Redesigning an antibody Fv against a Paracoccus RelE/ParE family toxin

The target was a Paracoccus toxin of the RelE/ParE family, from a type II toxin-antitoxin system, and its sequence here may cover just one domain.

Target sequence: MGHILSEPAEEDYLQLYIEGVALFGRRQAEAYLDRLDRVLDLIGDNPLLGAVRGHLPGAPRSHLAGSHVILWDVAPDGTAFILRIRHQREDWQG

Starting antibody Fv: VH: EVQLVQSGAEVKKPGASVKVSCKASGYTFTSHWMYWVRQAPGQGLEWIGEINPSDGITNFNEKFKSRATLTVDTSTSTAYLELSSLRSEDTAVYYCARYGEDQYWGQGTLVTVSS VL: DIQMTQSPSSLSASVGDRVTITCKASQNIFAELAWFQQKPGKAPKGLIRSAFKLLSGVPSRFSGSGSGTDFTLTISSLQPEDFATYYCQQNFGATSTFGQGTKVEIK

Computed backbone of the complex, before any changes:
Amino acid sequence: MGHILSEPAEEDYLQLYIEGVALFGRRQAEAYLDRLDRVLDLIGDNPLLGAVRGHLPGAPRSHLAGSHVILWDVAPDGTAFILRIRHQREDWQG
Amino acid sequence: EVQLVQSGAEVKKPGASVKVSCKASGYTFTSHWMYWVRQAPGQGLEWIGEINPSDGITNFNEKFKSRATLTVDTSTSTAYLELSSLRSEDTAVYYCARYGEDQYWGQGTLVTVSS
Amino acid sequence: DIQMTQSPSSLSASVGDRVTITCKASQNIFAELAWFQQKPGKAPKGLIRSAFKLLSGVPSRFSGSGSGTDFTLTISSLQPEDFATYYCQQNFGATSTFGQGTKVEIK
């Protein structure tokens, strides 16, 4: 199986790197993304992992990585399709 | 403007429960996590827990997990903290606060626990 | 549990002084740290989020720095309205913790 990032999730990932470098430097930003990458791999290996977020459109699955929540759907072939990577407390729409 | 307005002061006896309300206005209530903090007289801030109003998911300081309940009523844009089995050391000002790009706090609710 | 230790617990300073308050986390919290100001009888007021980001309406004399475990709040030129107690708050992961506070008093 495995995982695939959607275009919005790829943008979320890139922005997290860019902001992380600006806020706390390249080494710490890469360490944070390494943590995120390990959780993405875990999701790809276990696509039925995590809590179903029934209140969100499409009822996606979710899992915490650091202070970010990864949201995904499971494709018919079992692939984890990563929808978003959002800060769990700061990243809601108003 | 964003406002968090809390219910009035409470006086309780040991062993009782208290329920503090926090009415939010000026933003979409479900768009931000809300958290609760208390401050005993002359002491620092103590995080109690948090709730996501969109799905009701909560996280707690382990110290309070067995006695604290966080709920929301999205129809009235109101969050609630209930603390049971009150003791004298629960005497404090209880605050609600909202996470986000800006920080907003309620005015505080004094809960006094005395026999 | 992530412990937050502030230093100093109190300090005396004069108007115009540069004031530095530190906060140390018991484990790496990256930049998941906020700073608050509280005056007696009032609710806390947010100053900084994400270690560096100044909140709306907060004077530019306030700044935050640090990442990982060691964080600093700096007031570049202390003003009369800045005499207050300051708290850091970590927000990494599922729980949150405040430091014990730093009281800034007039000298």
């Amino acid at each position: 199986m495995g995982h695939i990032l959607s275009e919005p999730a790829e943008e979320d990932y890139l922005q997290l790197y860019i902001e992380g470098v600006a806020l706390f430097g390249r080494r710490q930003a890469e360490a944070y993304l390494d943590r995120l990458d390990r959780v993405l791999d875990l999701i790809g290996d276990n696509p039925l992992l995590g809590a179903v977020r029934g209140h969100l459109p499409g009822a996606p699955r979710s899992h915490l990585a650091g202070s970010h929540v990864i949201l995904w759907d499971v494709a018919p072939d079992g692939t984890a399709f990563i929808l978003r990577i959002r800060h769990q407390r700061e990243d809601w729409q108003g | 403007e964003v406002q968090l307005v809390q219910s009035g002061a409470e006086v309780k006896k040991p062993g009782a429960s208290v329920k503090v309300s926090c009415k939010a206005s000026g933003y979409t209530f479900t768009s931000h996590w809300m958290y609760w903090v208390r401050q005993a007289p002359g002491q620092g801030l103590e995080w109690i827990g948090e709730i996501n109003p969109s799905d009701g998911i909560t996280n707690f300081n382990e110290k309070f997990k067995s006695r604290a309940t966080l709920t929301v009523d999205t129809s009235t844009s109101t969050a609630y903290l209930e603390l049971s089995s009150l003791r004298s050391e629960d005497t404090a000002v209880y605050y609600c606060a909202r996470y986000g790009e800006d920080q907003y706090w309620g005015q505080g609710t004094l809960v006094t626990v005395s026999s | 549990d992530i412990q937050m230790t502030q230093s100093p617990s109190s300090l005396s300073a004069s108007v115009g002084d540069r004031v530095t308050i530190t906060c140390k986390a018991s484990q790496n919290i990256f930049a998941e740290l906020a700073w608050f100001q509280q005056k007696p009888g009032k609710a806390p007021k947010g100053l900084i989020r994400s270690a560096f980001k100044l909140l709306s309406g907060v004077p530019s004399r306030f700044s935050g720095s640090g990442s990982g475990t060691d964080f600093t709040l700096t007031i570049s030129s202390l003003q009369p309205e800045d005499f207050a107690t300051y708290y850091c708050q970590q927000n990494f992961g599922a729980t949150s913790t405040f430091g014990q506070g730093t009281k800034v008093e007039i000298k």

Residues are numbered sequentially along each chain, not by an antibody convention. The site on the target combined a helical surface (including Leu23, Phe24, Gln28, Tyr32 and Arg35) with loops around Arg53, Ser67 and Arg89 and the strand residue His87. Every structure and outcome described here was computed, and none was measured. Each mutant was made from, and compared with, the best design so far, called the incumbent.

1. Heavy-chain Y99N was predicted to be harmless, though no improvement. Tyr99, in CDR-H3, had rested against target Arg89, and the smaller asparagine only grazed it. The ring's contact therefore seemed dispensable. The starting design remained the incumbent.

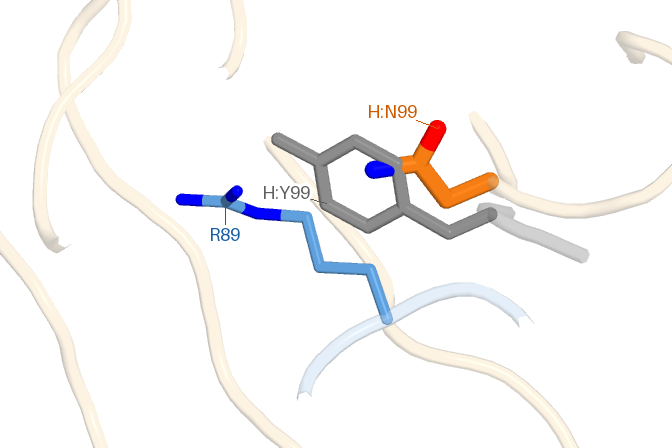
Heavy-chain Y99N beside target Arg89, with the old side chain gray, the new one orange and target residues blue. These views use one predicted model apiece and draw its polar contacts as dashes; the text follows the consensus of the predictions, so the two can differ.

2. Heavy-chain Y99A + light-chain F30Y was predicted to be harmful and was dropped. The mutant could not be placed reliably on the target. Alanine removed the ring beside target Arg89, while tyrosine added a hydroxyl to a CDR-L1 ring that had nestled against target Phe24, Ala31 and Tyr32. Burying that polar group may have been costly, but the two changes were not separated.

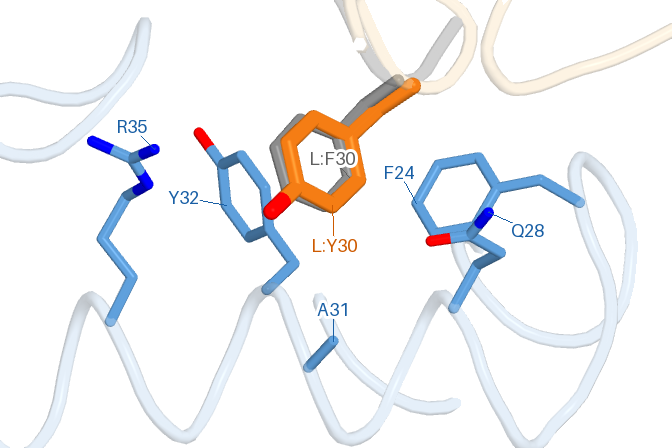
Light-chain F30Y with target Phe24, Gln28, Ala31, Tyr32 and Arg35.

3. Light-chain S50K + F92W was predicted to stabilize the complex. In CDR-L2, Ser50 had hardly reached target Leu23 and Glu90, whereas the longer lysine lay along target His87 and Glu90 and hydrogen-bonded to His87. In CDR-L3, tryptophan kept the phenylalanine's contact with target Gly66 and extended to target Tyr32 and Arg35. A positive charge near a glutamate and a broader ring beside an arginine were both plausible gains, so neither could take sole credit. This mutant became the incumbent.

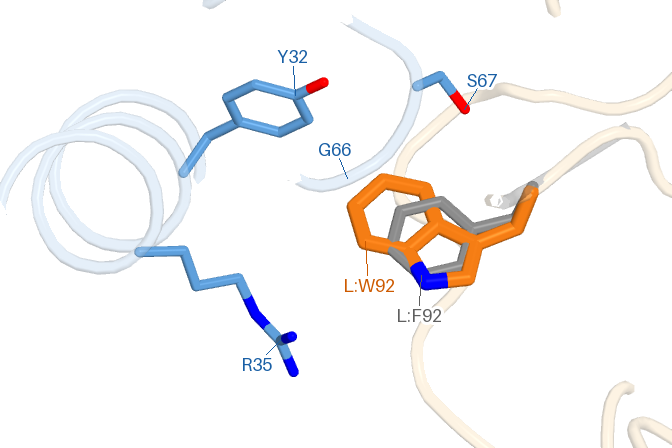
Light-chain F92W with target Tyr32, Arg35, Gly66 and Ser67.

4. Light-chain G93A was predicted to destabilize the complex severely. The backbone of Gly93, in CDR-L3, had hydrogen-bonded to target Ser67, Gln88 and Arg89, but with alanine no dependable binding arrangement emerged. Glycine allows close approach and backbone angles that other residues resist, so even a methyl group probably crowded the target or distorted the loop. Glycine stayed.

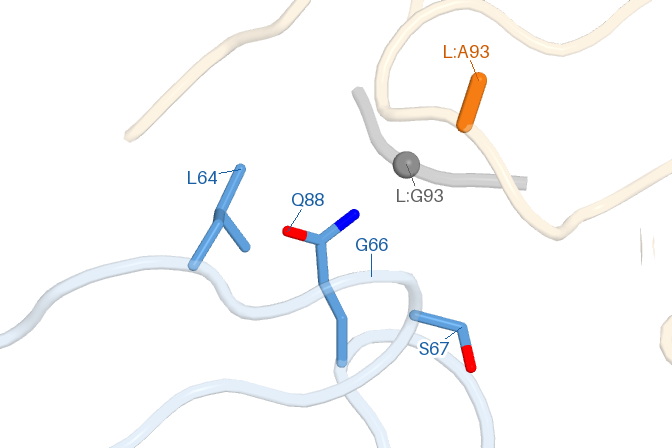
Light-chain G93A with target Leu64, Gly66, Ser67 and Gln88.

5. Light-chain G93T + A94E was predicted to be very harmful and was discarded. Its position on the target was uncertain. Threonine put a branched side chain on the closely bonded glycine backbone, and glutamate replaced an alanine that had only brushed target Leu64 and Arg89. Losing the glycine could have been enough to explain this, leaving the glutamate's effect unknown.

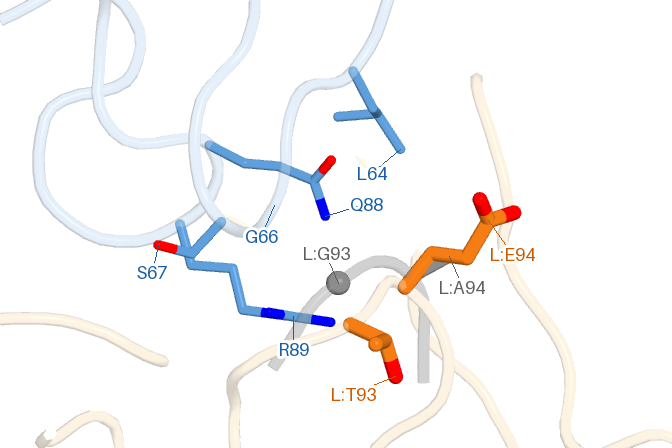
Light-chain G93T + A94E with target Leu64, Gly66, Ser67, Gln88 and Arg89.

6. Heavy-chain T30D + I57P was predicted to be neutral and was not kept. Position 30, in CDR-H1, stayed peripheral, trading a faint contact with target Gln93 for equally faint ones with target Trp92 and Gly94. Proline, in CDR-H2, gave up most of the isoleucine's contact with target Arg53. Meanwhile heavy-chain Trp33 settled against target Gln88, and heavy-chain Asn52 and Ser54 against target Trp92, perhaps offsetting that loss.

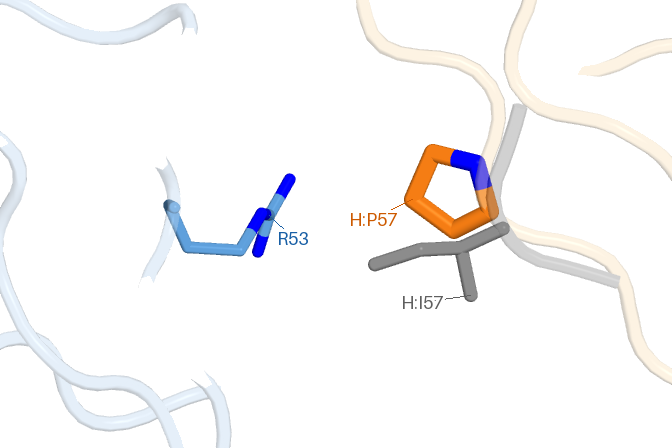
Heavy-chain I57P beside target Arg53.

7. Light-chain F52K was predicted to be helpful and joined the incumbent. Phe52, in CDR-L2, had leaned on target Leu23. Lysine preserved that contact, as its hydrocarbon stem allows, and light-chain Lys50 now lay against Leu23 too. Removing the ring may have let the loop fit more closely, although the small shift in contacts did not fully explain the gain.

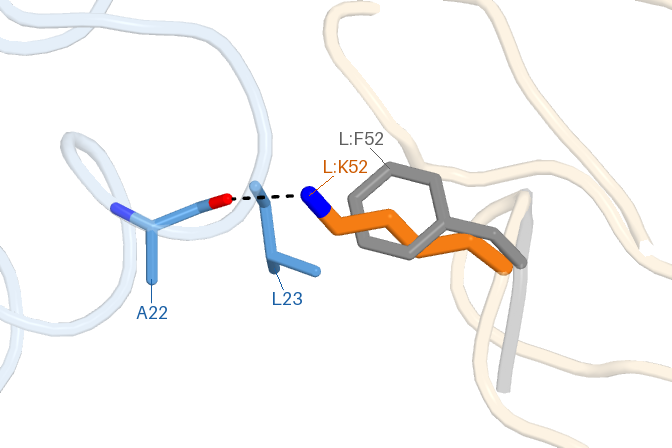
Light-chain F52K with target Ala22 and Leu23.

8. Light-chain G93A, repeated on the new incumbent, was again predicted to be strongly destabilizing. Where the glycine backbone had bonded to target Ser67, Gln88 and Arg89, alanine left the model without a trustworthy fit. The improvement in CDR-L2 had not made this position more forgiving, and glycine was retained.

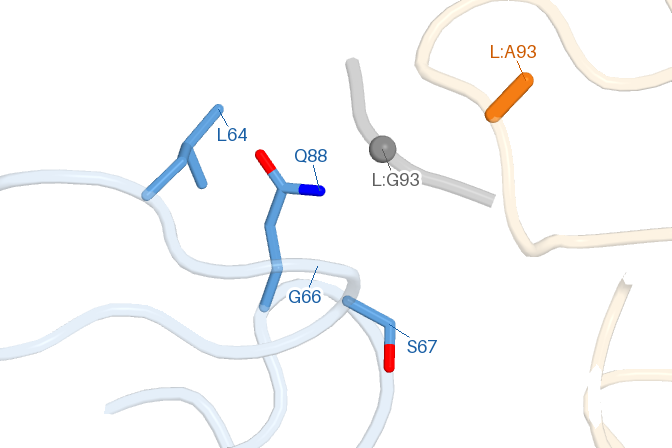
Light-chain G93A with target Leu64, Gly66, Ser67 and Gln88.

9. Heavy-chain S54L + light-chain E32N was predicted to destabilize the complex greatly, and the incumbent stood. Ser54, in CDR-H2, had hydrogen-bonded to target Trp92, which a leucine side chain cannot do. Glu32, in CDR-L1, had fitted against target Ser67 and His87 and hydrogen-bonded to the histidine, and asparagine is shorter and uncharged. The mutant had no reliable placement, and either change or both could have been responsible.

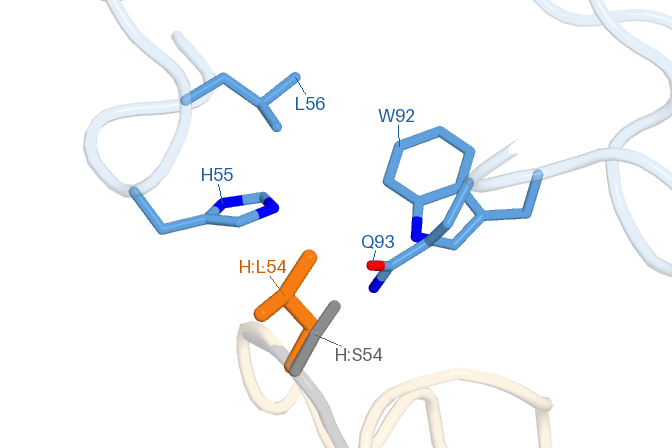
Heavy-chain S54L, laid onto the earlier design's pose, with target His55, Leu56, Trp92 and Gln93.

10. Heavy-chain Y99N, revisited on the current incumbent, was once more predicted to be harmless. Asparagine again kept only a glancing contact with target Arg89, where tyrosine had lain against it. This supported the view that the position needed no direct hold on the arginine. With nothing gained, the change was not adopted.

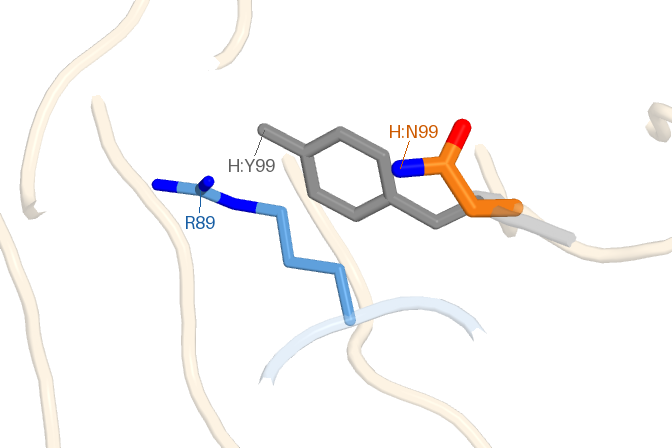
Heavy-chain Y99N beside target Arg89.

11. Light-chain F30A was predicted to be highly harmful and was rejected. In the incumbent, Phe30 spanned target Phe24, Gln28, Ala31, Tyr32 and Arg35, whereas alanine reached only Phe24. Light-chain Gly93 also lost its backbone hydrogen bond to target Ser67. A new bond from light-chain Glu32 to that serine, and a contact between heavy-chain Trp33 and target Gln88, did not compensate. The ring apparently anchored CDR-L1 by covering a partly aromatic patch that a methyl group could not fill.

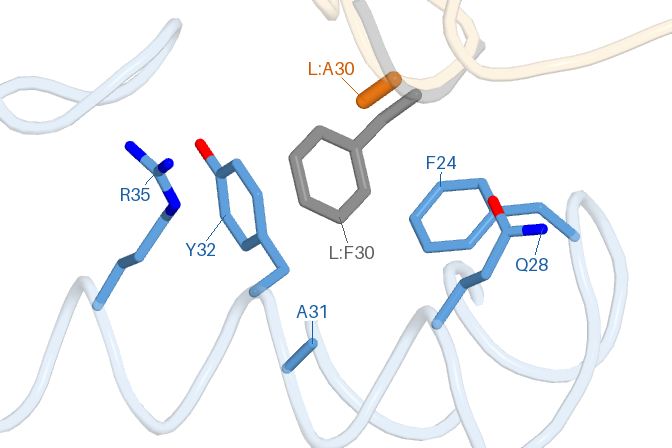
Light-chain F30A with target Phe24, Gln28, Ala31, Tyr32 and Arg35.

12. Heavy-chain D55Y + light-chain T95E was predicted to be strongly destabilizing and was set aside. Asp55, in CDR-H2, had formed a salt bridge with target Arg53 and touched target His55. Tyrosine removed that charge and added bulk, while glutamate introduced a charge in CDR-L3 where Thr95 had skimmed target Arg89. No convincing complex emerged. The lost salt bridge was a reasonable suspect, but it was not tested alone.

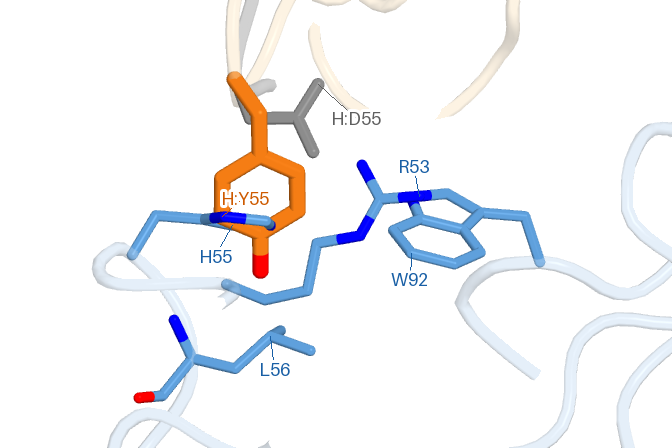
Heavy-chain D55Y, laid onto the earlier design's pose, with target Arg53, His55, Leu56 and Trp92.

13. Light-chain K50V + G93I was predicted to do severe harm, so the incumbent was kept. Lys50 had stretched along target Leu23, His87 and Glu90, and valine had neither its reach nor its ability to hydrogen-bond to His87. Isoleucine put a bulky branch on the backbone that had engaged target Ser67, Gln88 and Arg89. The mutant could not be positioned with confidence, as in every earlier replacement of Gly93, so the valine's share was unclear.

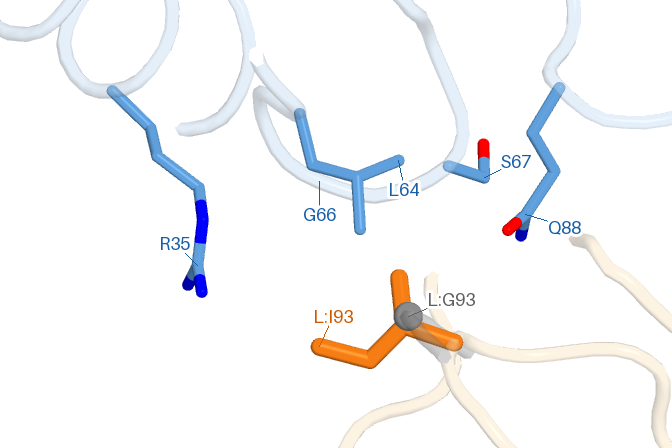
Light-chain G93I with target Arg35, Leu64, Gly66, Ser67 and Gln88.

14. Heavy-chain Y99F was predicted to stabilize the complex and became the incumbent. Unlike tyrosine, phenylalanine made no persistent contact with the target. Instead, heavy-chain Tyr35 and Glu50 closed against target Arg89, and heavy-chain Trp33 against target Gln88. Light-chain Phe30 lost contact with target Arg35, and light-chain Arg49 lay less closely against target Glu90. The benefit seemed indirect: since asparagine had brought no gain, a ring without the hydroxyl may have supported its neighbors while letting them settle around the arginine.

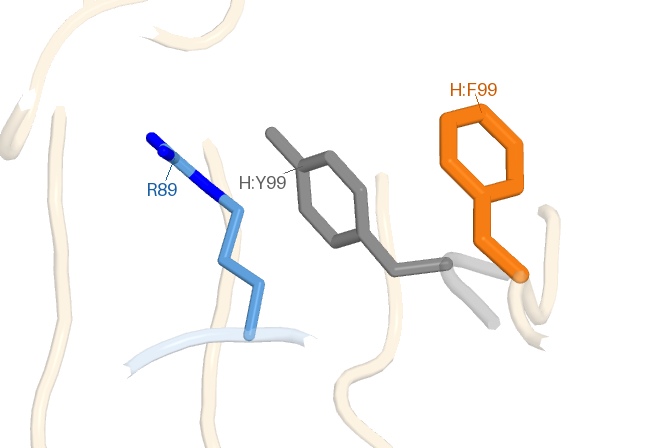
Heavy-chain Y99F beside target Arg89.

15. Light-chain N91Y was predicted to be harmful and was not carried forward. Asn91, in CDR-L3, had touched target Arg89 and used its backbone to hydrogen-bond to target Ser67 and Arg89. Tyrosine kept the Arg89 interactions, met target His87 and hydrogen-bonded to target Glu90, but lost the bond to Ser67. Elsewhere, light-chain Glu32 bonded to that serine, and the heavy-chain Ser54 backbone to target His55. The larger ring may have shifted a closely fitted loop, showing that added contacts need not improve a prediction.

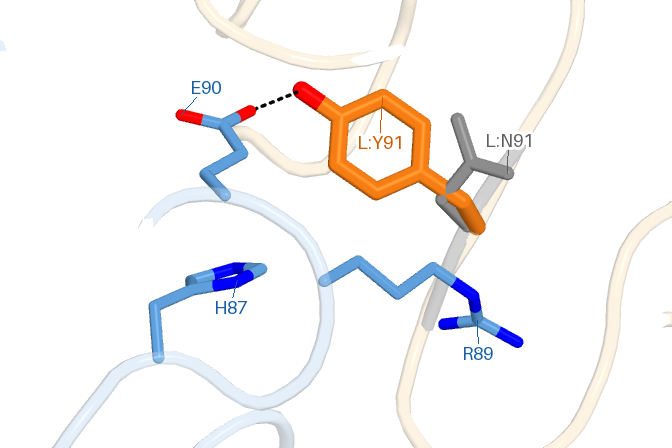
Light-chain N91Y with target His87, Arg89 and Glu90.

The best design was the mutant from step 14, carrying heavy-chain Y99F and light-chain S50K + F52K + F92W. It was predicted to be a large improvement on the start, with a confidently modelled interface.

Final sequence: VH: EVQLVQSGAEVKKPGASVKVSCKASGYTFTSHWMYWVRQAPGQGLEWIGEINPSDGITNFNEKFKSRATLTVDTSTSTAYLELSSLRSEDTAVYYCARFGEDQYWGQGTLVTVSS VL: DIQMTQSPSSLSASVGDRVTITCKASQNIFAELAWFQQKPGKAPKGLIRKAKKLLSGVPSRFSGSGSGTDFTLTISSLQPEDFATYYCQQNWGATSTFGQGTKVEIK

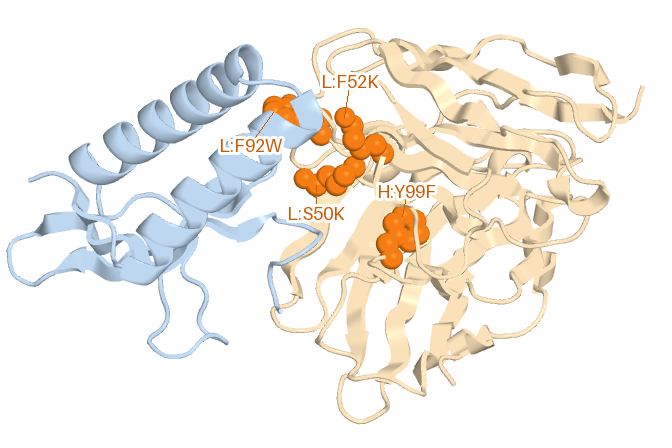
The whole final complex, with the target pale blue, the binder pale orange and side chains that differ from the start as orange spheres.

Overall, the predictions favored a binder that held its CDR-L3 backbone against target Ser67, Gln88 and Arg89, with glycine at light-chain 93 and asparagine rather than tyrosine at 91. On the target's helical surface, they favored phenylalanine at light-chain 30 against Phe24, Gln28 and Tyr32, and lysine at light-chain 52 beside Leu23. Tryptophan at light-chain 92, reaching target Tyr32 and Arg35, and lysine at light-chain 50, reaching target His87 and Glu90, were favored as a pair.

Around target Arg89, the preferred arrangement used heavy-chain Trp33, Tyr35 and the salt-bridging Glu50, with phenylalanine behind them at heavy-chain 99. The best model also paired heavy-chain Asp55 with target Arg53, and light-chain Glu32, Arg49 and Lys53 with target His87, Glu90 and Glu19 respectively, though none of these was tested alone. The predictions argued most clearly against any side chain at light-chain 93 and against stripping the ring from light-chain 30, and more tentatively against disturbing the polar contacts of heavy-chain Ser54 and Asp55 or light-chain Glu32.